# A nanobody against the small subunit of exodeoxyribonuclease 7

The starting design was a 118-residue nanobody (VHH) that lay across helices of the exodeoxyribonuclease 7 small subunit from Bacillota. All structures here were predicted, and all outcomes were computed from them rather than measured.

Target sequence: MPEYKYEEAIARLEEIIEKLEQGNLSLEESLSLFEEGIKLTKICTKILDEAEGRVQVLIKDLNGQIDFKDFDGGCI

Starting nanobody: QVQLQESGGGLVQAGGSLRLSCTTSGFTSDPAALSWFRQAPGEEREFVGRIAVSFGVTRYADSVKGRFTISRDNAKNTFYLQMNSLKTEDTAVYYCAALDMYQAALYWGQGTQVTVSS

Here is the predicted structure of the unmutated complex.
């Protein structure tokens, strides 16, 4: 899989979902998109987990504990 | 077996509001997307809106943007379509759909009728 920035991975995954919902793809095209979709989901989850860990470390270093808001969107 | 069931359809006056529900069951993992589509008589099925489950991103068709909102209640395995400022052009059978990336499948509900009277 090519390396993705978070925003690029989300945009590609949305495109994949839209194509799969249209239902006009060959079996090979559909399976390829499903496989790529699974890989992108894993990439986004990893990026978010790493970013969340870094944010928590920075907050702890600067100001002690603060409450996190729920992240809405991305690879939760 | 995966099942989706819509509810909350009915007759409503133009300018009114209605909330549709879609209850999901039988998934072994969260679907990649939960979507609403609609189909009026003699027309092709039309995309209304989607939430990409893992990322929380919502998308809406231009014809409903600003009037319809999708939300989820994970504890109830239910997602919703809140429809405000309804127009007669919104009259259709509304379908919920779920895209399961790991099962490589798109699942559909049976539909619920929404009728908007002038």

Numbering is sequential along each chain and follows no antibody scheme. The binder's CDR3 loop covered a hydrophobic patch formed by target I17, L20, F34, G37 and I38, while CDR2 reached a second patch around target I10 and C44. Binder S35 and R50 made polar contacts with target E21, and binder R59 paired with target E14.

## CDR3, CDR2 and the hydrophobic patches

The first design carried D100P, at a CDR3 aspartate that only grazed target F34. It scored far below the start, and no reliable pose emerged. So slight a contact could hardly explain this; proline may instead have restricted the backbone and distorted the loop.

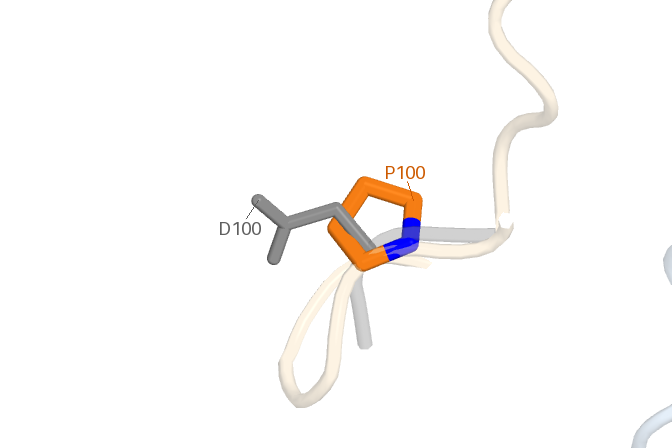
D100P laid onto the earlier pose, with the old side chain gray and the new one orange; target residues, blue in close-ups, are too distant to appear. Dashes in these pictures mark polar contacts in a single prediction; the text follows the consensus of the predictions, so the two can differ.

R50V and M101V were tried together. Binder R50 had rested on target I17 and formed a salt bridge with E21, while binder M101 had touched target F34, G37 and I38. The pair was predicted to diminish binding sharply, and the nanobody could not be placed with confidence. Valine offers neither arginine's charge nor methionine's reach, so either substitution could have been responsible.

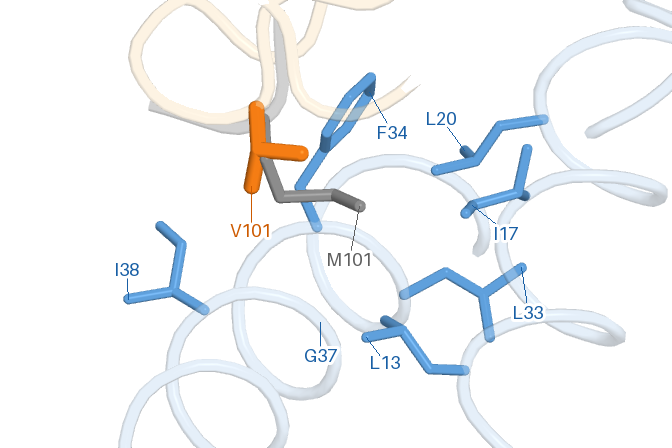
M101V laid onto the earlier pose, near target I17, F34, G37 and I38.

Next came G56D, at a CDR2 position without steady target contact, and A104E, at a CDR3 alanine lying against target F34. This design scored about level with the start and was not kept. Binder D56 still made no steady contact, while E104 reached target L31 as well as F34. The extra packing may have been offset by placing a charge beside nonpolar side chains.

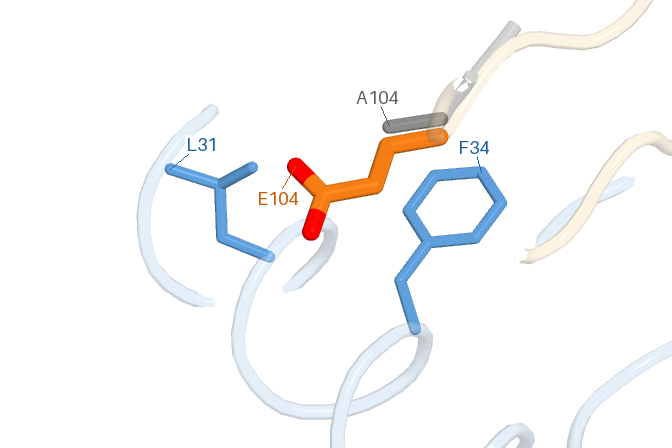
A104E beside target L31 and F34.

S54E replaced a CDR2 serine that brushed the target's tail, G74 to I76, and M101Y replaced the methionine over target F34, G37 and I38. The design badly underperformed the start in silico and had no dependable pose. Burying tyrosine's hydroxyl in a hydrophobic patch may have been costly, but its effect could not be separated from that of the new charge.

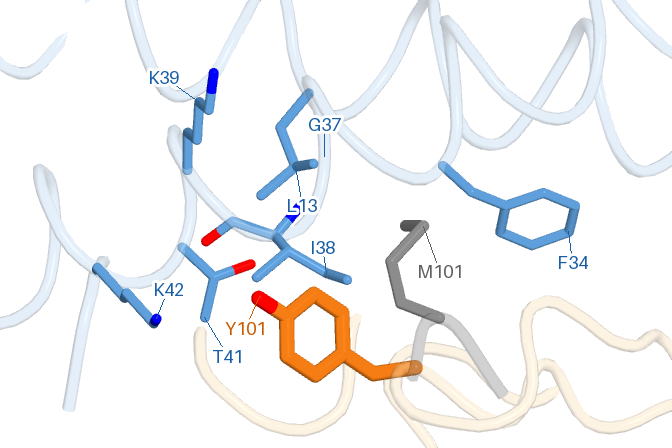
M101Y laid onto the earlier pose, near target L13, F34, G37, I38 and T41.

F55I and Y102I exchanged two aromatic residues for isoleucine. Binder F55 had packed against target I10, L13 and C44, and binder Y102 against target I38. Predicted binding was essentially unchanged, so the start remained the best design so far. Binder I55 kept those partners and added target C75, whereas I102 only skimmed target I38. Neither ring appeared essential when another hydrophobic group took its place.

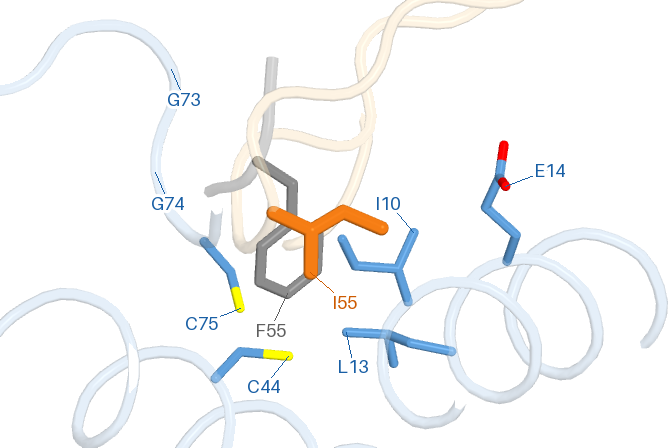
F55I among target I10, L13, C44 and C75.

M101F changed only the methionine lying on target F34, G37 and I38. It was predicted to boost binding and became the best design so far. The phenylalanine kept those contacts and extended to target L13, I16, I17 and L20, while binder F55 gained target T41. A rigid, nonpolar ring probably filled the space between the target helices more completely than methionine had.

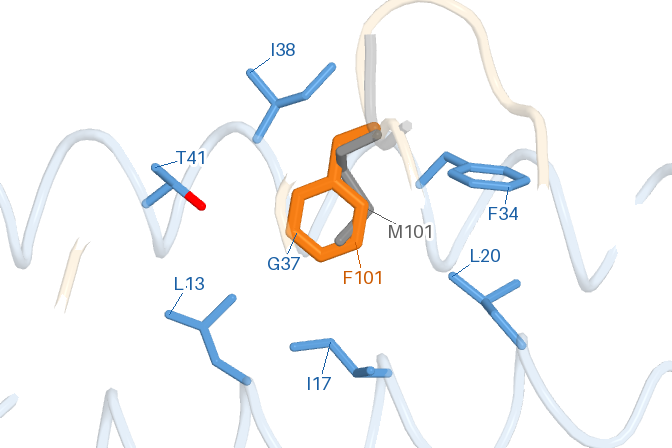
M101F among target L13, I17, L20, F34, G37 and I38.

On that background, D100I replaced the aspartate grazing target F34, and A104F the alanine resting on it. This design scored above the best so far, and both substitutions were carried forward. Binder F104 spread over target L31, F34, E35 and I38, while I100 remained peripheral. Elsewhere, binder Y102 gained target K42, binder F55 lost target T41 and L48, and binder F101 lost target I17. The broader packing at position 104 was a plausible cause, although neither substitution was tested alone.

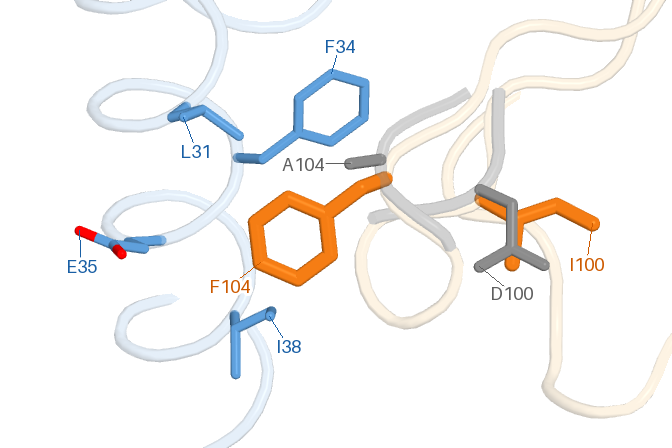
A104F and D100I with target L31, F34, E35 and I38.

## Around target I17, E21 and F34

A33R altered a CDR1 alanine that sat on target I17, and R50N altered the arginine that touched I17 and paired with target E21. Together they were expected to hurt greatly relative to the best design so far, and no convincing pose was found. Arginine may have been too large for position 33, and asparagine could not have preserved the salt bridge.

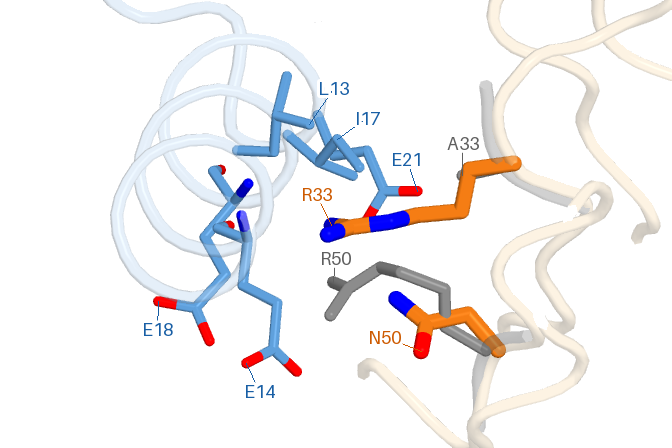
A33R and R50N laid onto the earlier pose, near target E14, I17, E18 and E21.

L99F and Y102W enlarged two CDR3 residues. The leucine had nestled against target I17, L20 and F34, and the tyrosine against target I38 and K42. The design fell far below the best so far, with its placement uncertain. Crowding was a reasonable explanation, though it could have arisen at either position.

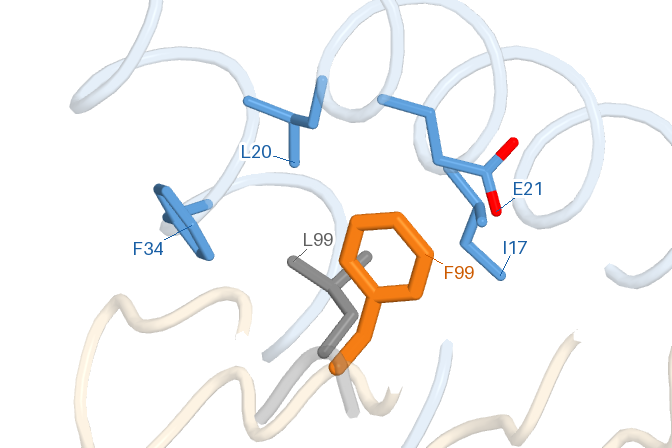
L99F with target I17, L20, E21 and F34.

L99V shortened the same leucine, alongside S35H at the serine that hydrogen-bonded to target E21. A large loss of binding was predicted, and the complex had no trustworthy pose. Valine may have left a gap over target I17, L20 and F34, or histidine may have been too bulky to reproduce the serine's bond.

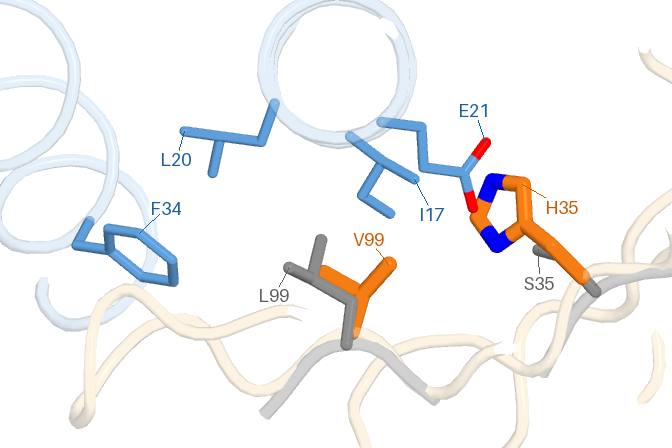
L99V and S35H laid onto the earlier pose, near target I17, L20, E21 and F34.

S35K alone replaced that hydrogen-bonding serine with a positive residue beside target E21. It heavily underperformed the best design so far in silico and yielded no clear binding mode. An opposite charge was evidently not enough. As with histidine, the side chain may simply have been too big for the site.

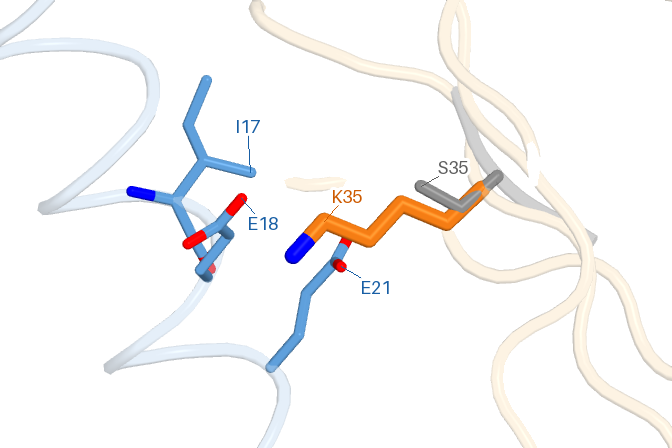
S35K laid onto the earlier pose, near target I17, E18 and E21.

F101L and F104A replaced two CDR3 rings, the first touching target L13, I16, L20, F34 and G37, and the second target L31, F34, E35 and I38. This design scored far below the best so far. Binder L101 retained only target F34 and G37, and binder A104 only F34. The smaller side chains probably left too much of the hydrophobic surface uncovered.

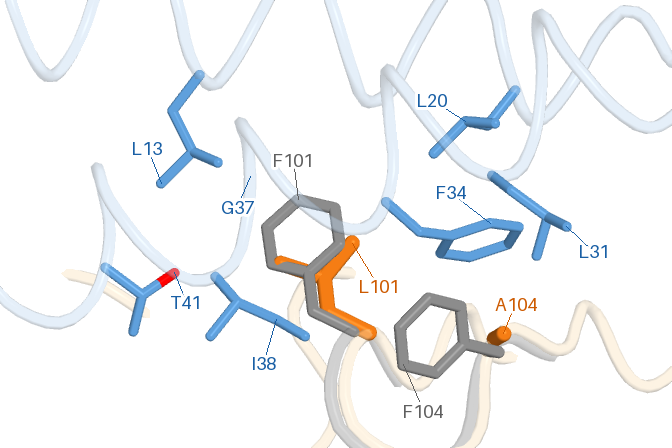
F101L and F104A with target L13, L20, L31, F34, G37 and I38.

## The CDR2 side and the CDR3 rim

R59Y replaced the CDR2 arginine that formed a salt bridge with target E14. It was predicted to diminish binding severely, and no reliable pose remained. Because this substitution stood alone, it gave the most direct suggestion that a charge pair mattered here, one that neutral tyrosine could not supply.

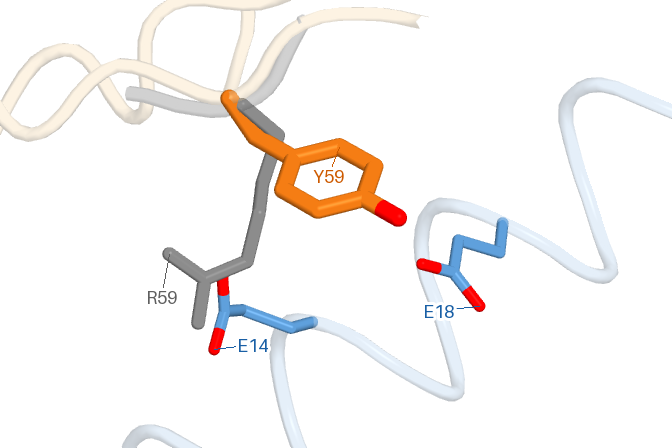
R59Y laid onto the earlier pose, near target E14 and E18.

A52L changed an alanine that lightly touched target I17, and S54Q a serine that by then had no steady contact. The design outperformed the best so far in silico, and both substitutions were kept. Binder L52 packed against target I10 and E14, and Q54 hydrogen-bonded to target T45. Binder F55 regained target T41 and L48 but lost L13, and binder V57 gained target I10. In CDR3, F101 lost target L20 and Y102 lost target K42. The longer side chains seemed to bridge gaps along CDR2, though their individual contributions were unresolved.

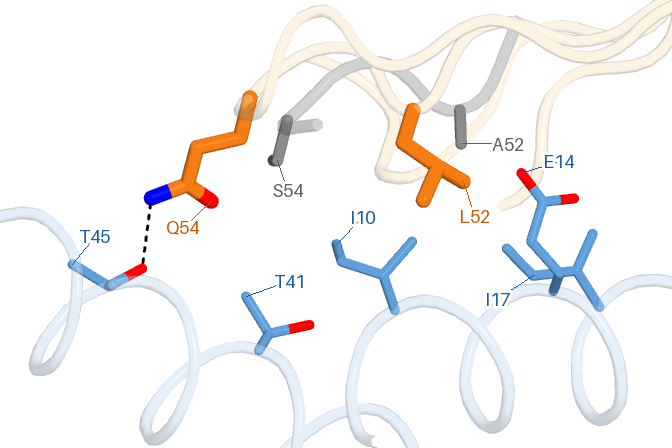
A52L and S54Q with target I10, E14, I17, T41 and T45.

F55Q was then paired with F101L. Binder F55 had covered target I10, T41, C44 and L48, and binder F101 had contacted target L13, I16, I17, F34 and G37. The combination was expected to hurt and was dropped. Q55 held only target I10, while L101 touched target F34, G37 and I38 without reaching the other helix. Binder R59 also lost its packing against target E14. Reduced burial at both hydrophobic patches was the likely cost.

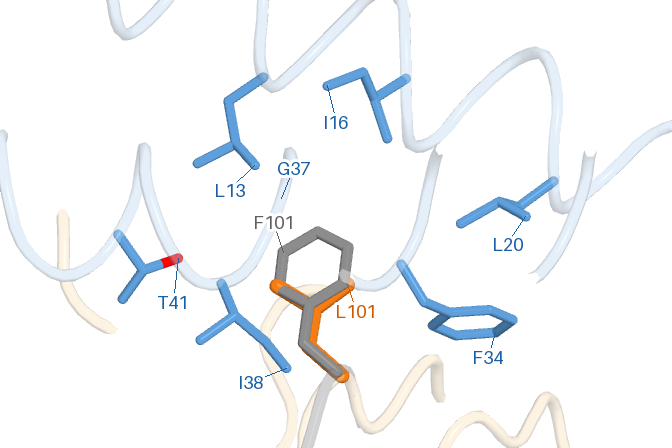
F101L among target L13, I16, F34, G37 and I38.

A105E introduced a charge at a CDR3 alanine that just brushed target F34. It scored about the same as the best design so far and was not retained. The glutamate made equally little contact, suggesting that this rim position could leave a charge exposed to solvent.

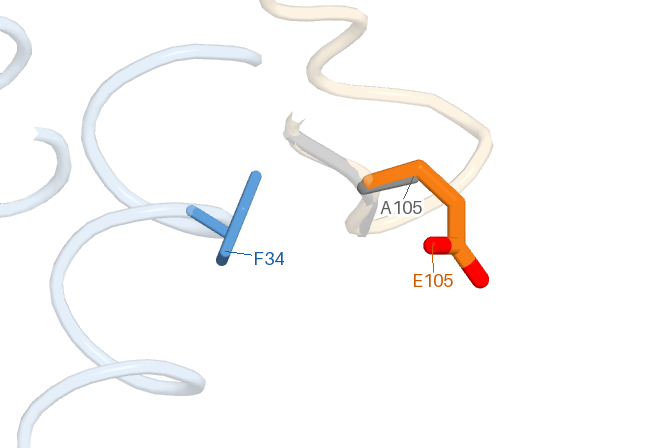
A105E beside target F34.

## The whole interface

The best design overall combined A52L, S54Q, D100I, M101F and A104F. It scored far above the start, and its interface was predicted with moderate confidence.

Final nanobody: QVQLQESGGGLVQAGGSLRLSCTTSGFTSDPAALSWFRQAPGEEREFVGRILVQFGVTRYADSVKGRFTISRDNAKNTFYLQMNSLKTEDTAVYYCAALIFYQFALYWGQGTQVTVSS

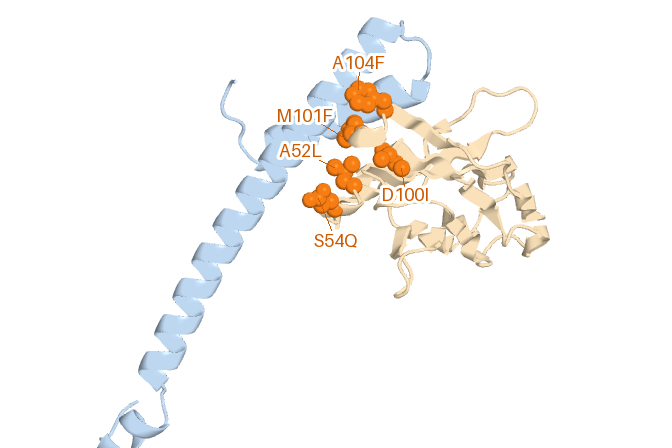
The final complex, with the target pale blue, the binder pale orange and the side chains that differ from the start as orange spheres.

Against this target, the predictions favored broad hydrophobic coverage by CDR3: phenylalanine at binder position 101 between the helices, phenylalanine at 104 over target L31 and F34, and leucine at 99. Of these, only F101 was supported by a single substitution. In CDR2 they favored a hydrophobic residue at 55, with leucine at 52 and glutamine at 54 as a pair. The target's glutamates were best served by keeping the binder's small S35 and positive R50 at E21, and R59 at E14, which R50 also reached in the final model.

The predictions argued against proline at binder position 100, lysine at 35 and tyrosine in place of R59. With less certainty, because the substitutions came in pairs, they also disfavored replacing R50, enlarging A33, resizing L99, making position 55 polar, or putting valine, leucine or tyrosine at 101.